# Side-chain changes in an antibody Fv modelled against a bacterial OB-fold protein

Target, a tRNA/helicase-type nucleic acid binding OB-fold protein: MRSYSRWLLAAVLWVLASVAWAHHGWSAYDNQNELTLTGTVVSAVFEWPHAEVVIDTGEKQWRVVLAPPSRTRARGLLPEWVTEGATVTVVGYPHRVDEVELRAERIIVGDEAIELR

Starting Fv: VH: QVQLPESGPRLVKPSETLSLTCSVSGESITNEDYIWTWIRQHPGKGLEWIGNIDSTGLTEYSPSLKTRLTISIDTSKNQFYLRLNSATAADTAVYYCARGREGDEDDFDSQSPFSVWGQGTTVTVSS VL: DIVMTQSPLSLPVTPGEPASISCRSSQSPLRSSENRFVDWYLQKPGQSPQLLIYLISNRDSGVPDRFSGSGSGTYFTLKISRVEAEDVGVYYCMQVFPGYITFGQGTKVEIK

The site combined an aromatic loop (W48, P49, H50), the region around a short helix (P68 to R75), and charged residues including E52, E101, R103 and R117. Numbering is sequential along each chain; binder residues are marked VH or VL, and unmarked residues are the target's. All structures were computed, so every effect on binding is a prediction rather than a measurement. Each candidate was built from, and compared with, the incumbent, the best design so far.

## 1. VH D33E + VH D54Y + VL S33K

VH D33 formed a salt bridge with R71, VH D54 lay against S70, and VL S33 grazed E52. The predicted effect was negative, and the complex could not be placed reliably. Every replacement was larger, so crowding was one possible cause.

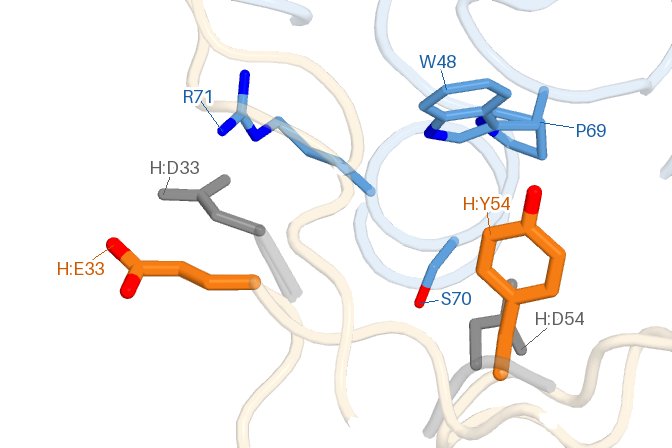
VH D54Y and VH D33E near W48, P69, S70 and R71, with old side chains gray, new ones orange and target residues blue. Only one of the repeated predictions is pictured each time, with dashes for its possible hydrogen bonds; the discussion ignores those that don't recur across predictions.

## 2. VH E32V

VH E32 formed salt bridges with R71 and R75, and its backbone hydrogen-bonded to S70. The candidate was a better predicted binder and became the incumbent. Valine kept that hydrogen bond, nestled against S70, R71 and A74, and added a backbone bond with R71. A compact nonpolar fit probably outweighed the salt bridges, which often contribute little when exposed to water.

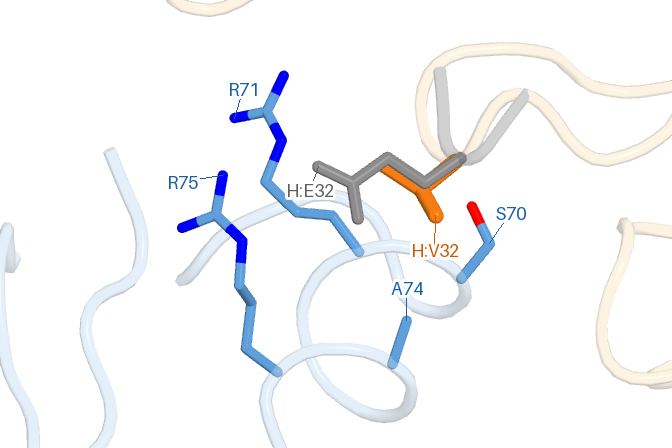
VH E32V beside S70, R71, A74 and R75.

## 3. VH R101F + VH E102L + VL F97L

VH R101 had no lasting contact, VH E102 only brushed R71, and VL F97 skimmed W48. These changes brought a predicted gain and were carried forward. VH L102 met W48, P49, H50 and P68 and bonded through its backbone to R71, while VH D104 gained a salt bridge with R117. The other new residues stayed peripheral. Leucine covering this ring-rich patch was a plausible explanation, though it was never tested alone.

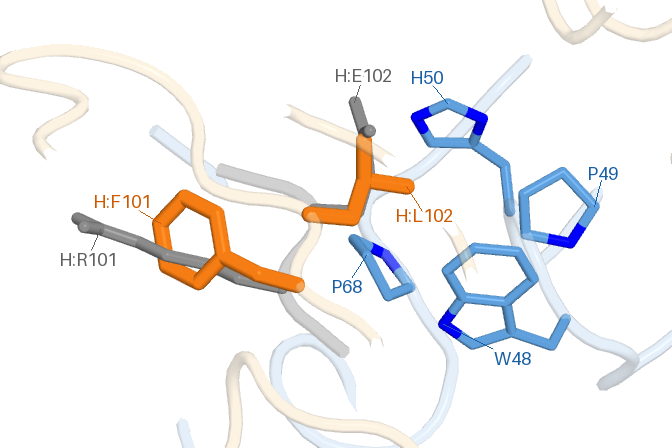
VH E102L and VH R101F with W48, P49, H50 and P68.

## 4. VH D109I

VH D109, in CDR-H3, did not engage the target consistently. Its replacement was predicted to destabilize the complex. Isoleucine found no partner either, and the VH L102 bond to R71 and the VH D104 bridge to R117 disappeared, suggesting an indirect effect on the loop's shape.

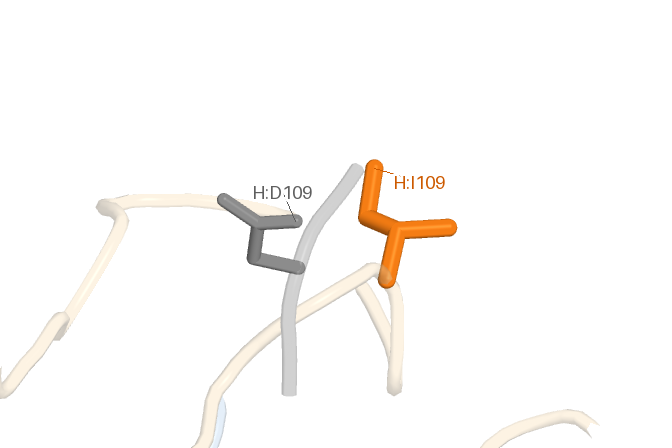
VH D109I, with the old binder superposed on the new pose and no target residue near enough to draw.

## 5. VH V32Q + VL P98A + VL G99D

VH V32 rested against S70, R71 and A74, while VL P98 and VL G99 lightly touched E47 and W48. The result was a predicted loss. Glutamine hydrogen-bonded to R75 and aspartate to the W48 backbone, but the pose shifted, separating VH L58 from P69 and VH E60 from E47. Removing proline and glycine may have reshaped CDR-L3, and the new acid lay beside the like-charged E47.

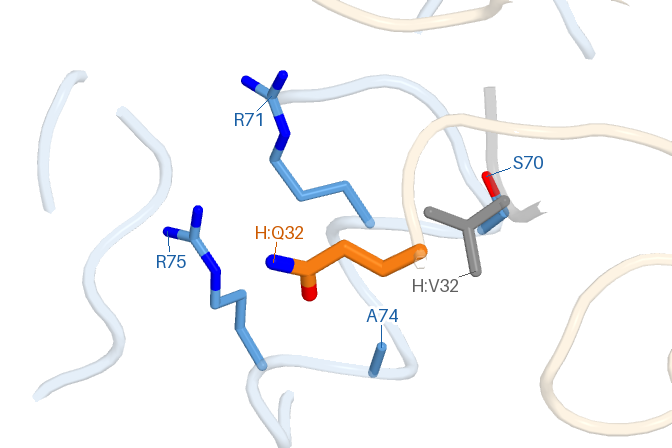
VH V32Q beside S70, R71, A74 and R75.

## 6. VH Y34F + VH D54E + VL F37Q

VH Y34 grazed S70, VH D54 sat against it, and VL F37 contacted P49. This candidate was expected to be a much weaker binder, and no dependable pose emerged. Lengthening the acid beside S70 or removing the ring beside P49 could each have contributed.

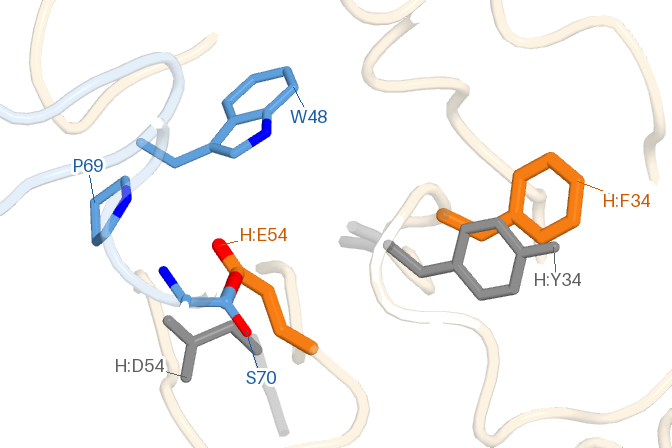
VH D54E and VH Y34F near W48, P69 and S70.

## 7. VH T56V + VL R31H + VL F37Y

VH T56 hydrogen-bonded to R73, VL R31 paired with E52 and touched R63, and VL F37 lay against P49. The candidate was a poorer predicted binder. Tyrosine added a hydrogen bond to H50, but valine could not keep the one to R73, and histidine disengaged. CDR-H3 also lost links to R71 and R117. Histidine, shorter than arginine and mostly neutral, was probably a poor partner for E52.

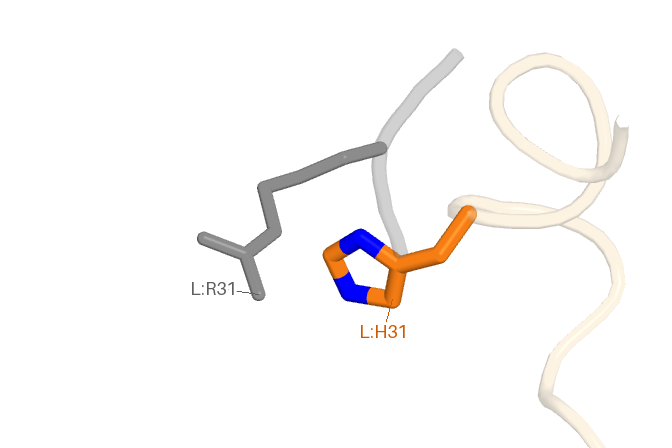
VL R31H, with the old binder overlaid on the new pose and no target residue within drawing range.

## 8. VH D104E + VL P98I + VL G99E

VH D104 hydrogen-bonded to W26 and bridged R103 and R117; VL P98 and VL G99 skirted E47 and W48. The predicted effect was strongly negative, leaving the binding mode uncertain. As in candidate 5, the proline–glycine pair was replaced and an acid introduced near E47, which cast suspicion on CDR-L3 without isolating it.

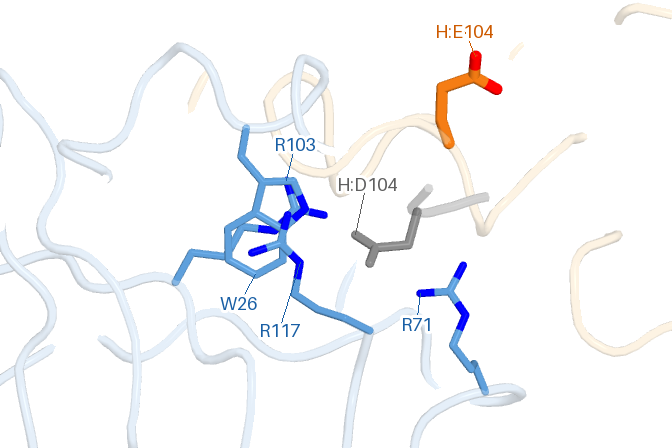
VH D104E near W26, R71, R103 and R117, with the variant superposed on the earlier pose.

## 9. VL S32A

VL S32 hydrogen-bonded to E101. Removing its hydroxyl gave a predicted loss. Alanine made no lasting contact, neighbouring VL R31 loosened against E52, and VH L102 lost its bond to R71. The hydroxyl probably helped anchor CDR-L1 to this acidic patch.

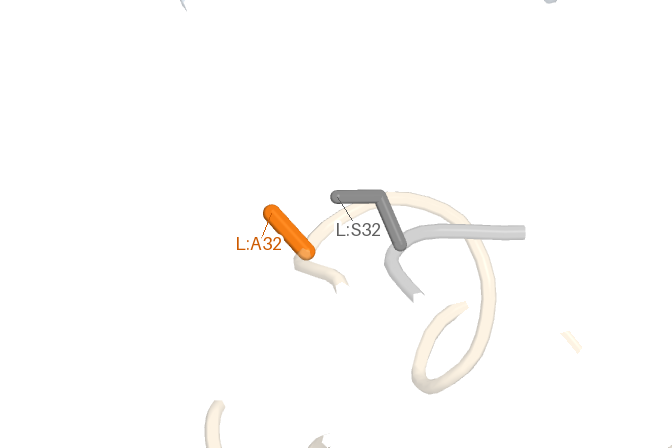
VL S32A, with the old binder placed on the new pose and no target residue close enough to show.

## 10. VH E60S + VL F37Y + VL I101A

VH E60 touched E47 and W48 and bonded to the W48 backbone, VL F37 contacted P49, and VL I101 had no consistent partner. Together the changes were predicted to stabilize the complex, giving a new incumbent. The pose shifted: VL A101, VH W49 and VH N52 closed around W48, while VH L102 left W48 and P49. Tyrosine again hydrogen-bonded to H50. Smaller side chains may have made room for the target's tryptophan, and serine removed a negative charge beside E47.

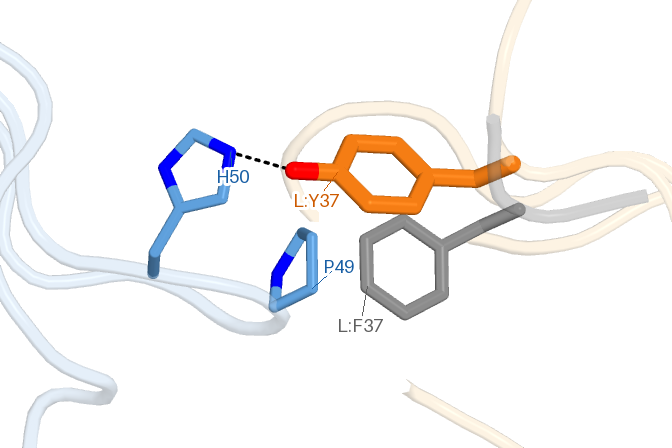
VL F37Y with P49 and H50.

## 11. VH D104E + VH D109I + VH S112V

In the shifted pose, VH D104 only brushed R71, VH D109 contacted G25 and bridged R103, and VH S112 had no regular contact. Predicted binding was essentially unchanged, so the incumbent stood. Glutamate formed a salt bridge with R71, isoleucine merely grazed V65, and valine stayed clear. The bridge gained may have offset the one given up.

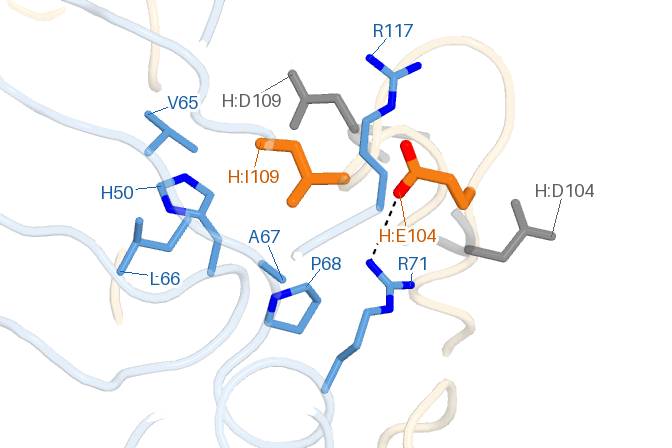
VH D109I and VH D104E among H50, V65, P68, R71 and R117.

## 12. VH V32L + VH D33W + VH D104Y

VH V32 lay against S70 and R71, VH D33 bridged R71, and VH D104 skimmed it. The predicted effect was neutral, and the changes were dropped. Leucine touched R71 and A74, tryptophan leaned on R71, and tyrosine contacted L66, A67 and R103 while bonding to the V65 and A104 backbones. The added surface perhaps only compensated for the lost salt bridge and S70 contact.

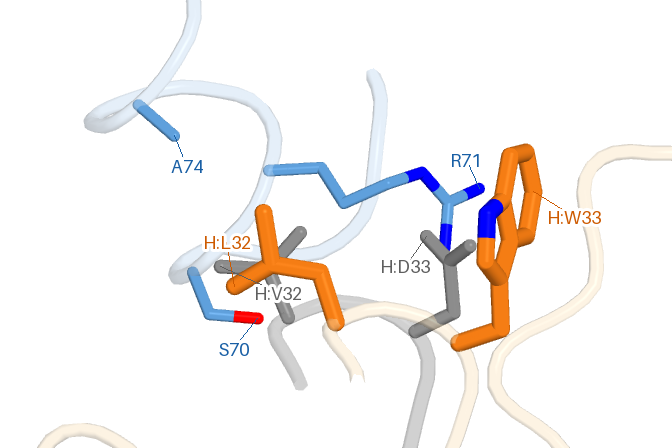
VH V32L and VH D33W beside S70, R71 and A74.

## 13. VH D104E + VH S110L + VH P113E

VH D104 remained at the edge of R71, and neither VH S110 nor VH P113 held a contact. The candidate was expected to be a stronger binder and replaced the incumbent. VH E104 bridged R71, R103 and R117, VH L110 settled against H50, P68 and R103, and VH D107 engaged S27; VH E113 had no partner. Since VH D104E had also appeared in neutral and losing candidates, any benefit from its longer reach probably depended on context, perhaps on leucine securing the loop.

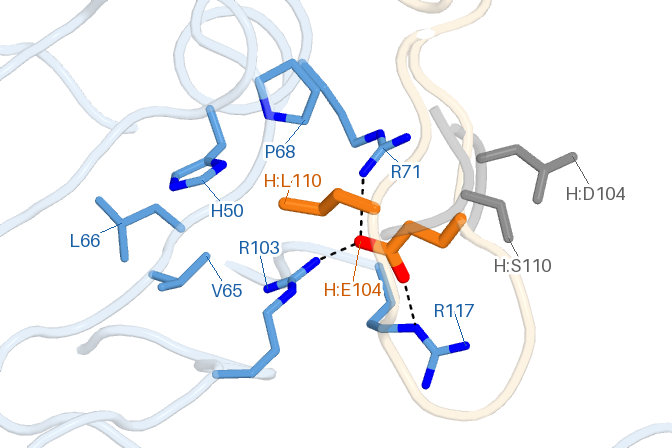
VH S110L and VH D104E among H50, P68, R71, R103 and R117.

## 14. VH S112G + VL S33G + VL L97M

VH S112 and VL L97 lightly touched W48 and P49, and VL S33 grazed H50 and E101. The predicted effect was negative. The new residues made marginal contact at most, and the pose shifted, costing the VH E104 bridge to R117 and the VH D107 hold on S27. The glycines may have made the loops too flexible.

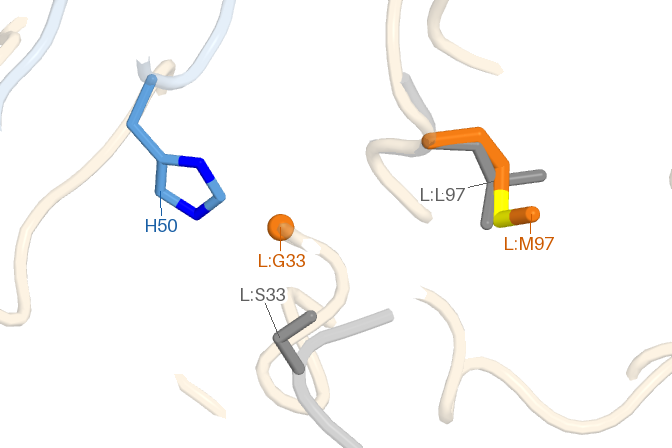
VL S33G and VL L97M with H50, the old binder superposed on the new pose.

## 15. VH D54A + VH L110I + VL V96L

VH D54 adjoined S70, VH L110 covered H50, P68 and R103, and VL V96 met W48 and P49. A large predicted loss followed, with no trustworthy model of the complex. The aliphatic swaps may have spoiled close fits. Replacing VH D54 had also accompanied an uncertain pose in candidates 1 and 6, though always alongside other changes.

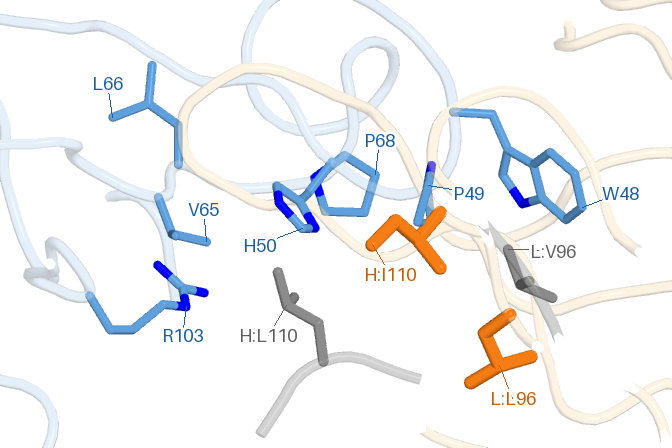
VH L110I and VL V96L near W48, P49, H50, P68 and R103, with the variant overlaid on the earlier pose.

## The final design and the target's preferences

Candidate 13 was the best overall, a far better predicted binder than the starting Fv, with a confidently modelled interface. It accumulated the changes of candidates 2, 3, 10 and 13.

Final Fv: VH: QVQLPESGPRLVKPSETLSLTCSVSGESITNVDYIWTWIRQHPGKGLEWIGNIDSTGLTSYSPSLKTRLTISIDTSKNQFYLRLNSATAADTAVYYCARGFLGEEDDFDLQSEFSVWGQGTTVTVSS VL: DIVMTQSPLSLPVTPGEPASISCRSSQSPLRSSENRYVDWYLQKPGQSPQLLIYLISNRDSGVPDRFSGSGSGTYFTLKISRVEAEDVGVYYCMQVLPGYATFGQGTKVEIK

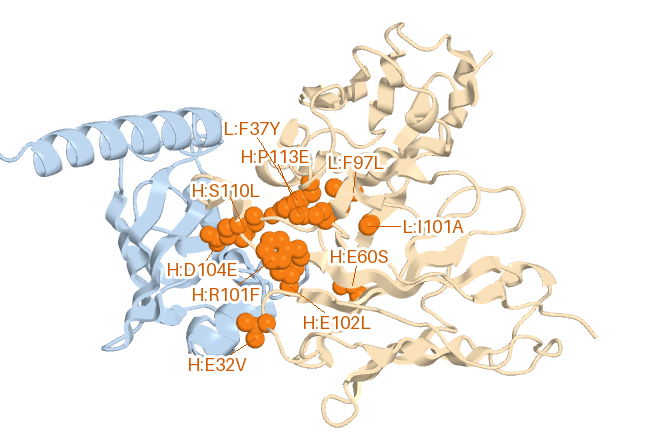
The final complex, with the target pale blue, the binder pale orange and side chains that differ from the start as orange spheres.

The predictions favored a nonpolar centre with polar partners around it. Around W48, they favored small residues at VH 60 and VL 101, leaving room for contact with VH I35, VH W49 and VH F114. They favored leucines at VH 102 and VH 110 against P68, tyrosine at VL 37 against P49 and H50, and valine at VH 32 against the helix. Acids at VH 33 and VH 104 suited the arginines, while VL R31 and the VL S32 hydroxyl suited E52 and E101.

The predictions argued against removing that hydroxyl and, more tentatively, against replacing VH D54, disturbing VL P98 and VL G99, placing acids near E47, or adding glycines to the loops. Only VH E32V, VH D109I and VL S32A were tested alone, so the other preferences remained inferences from combined changes.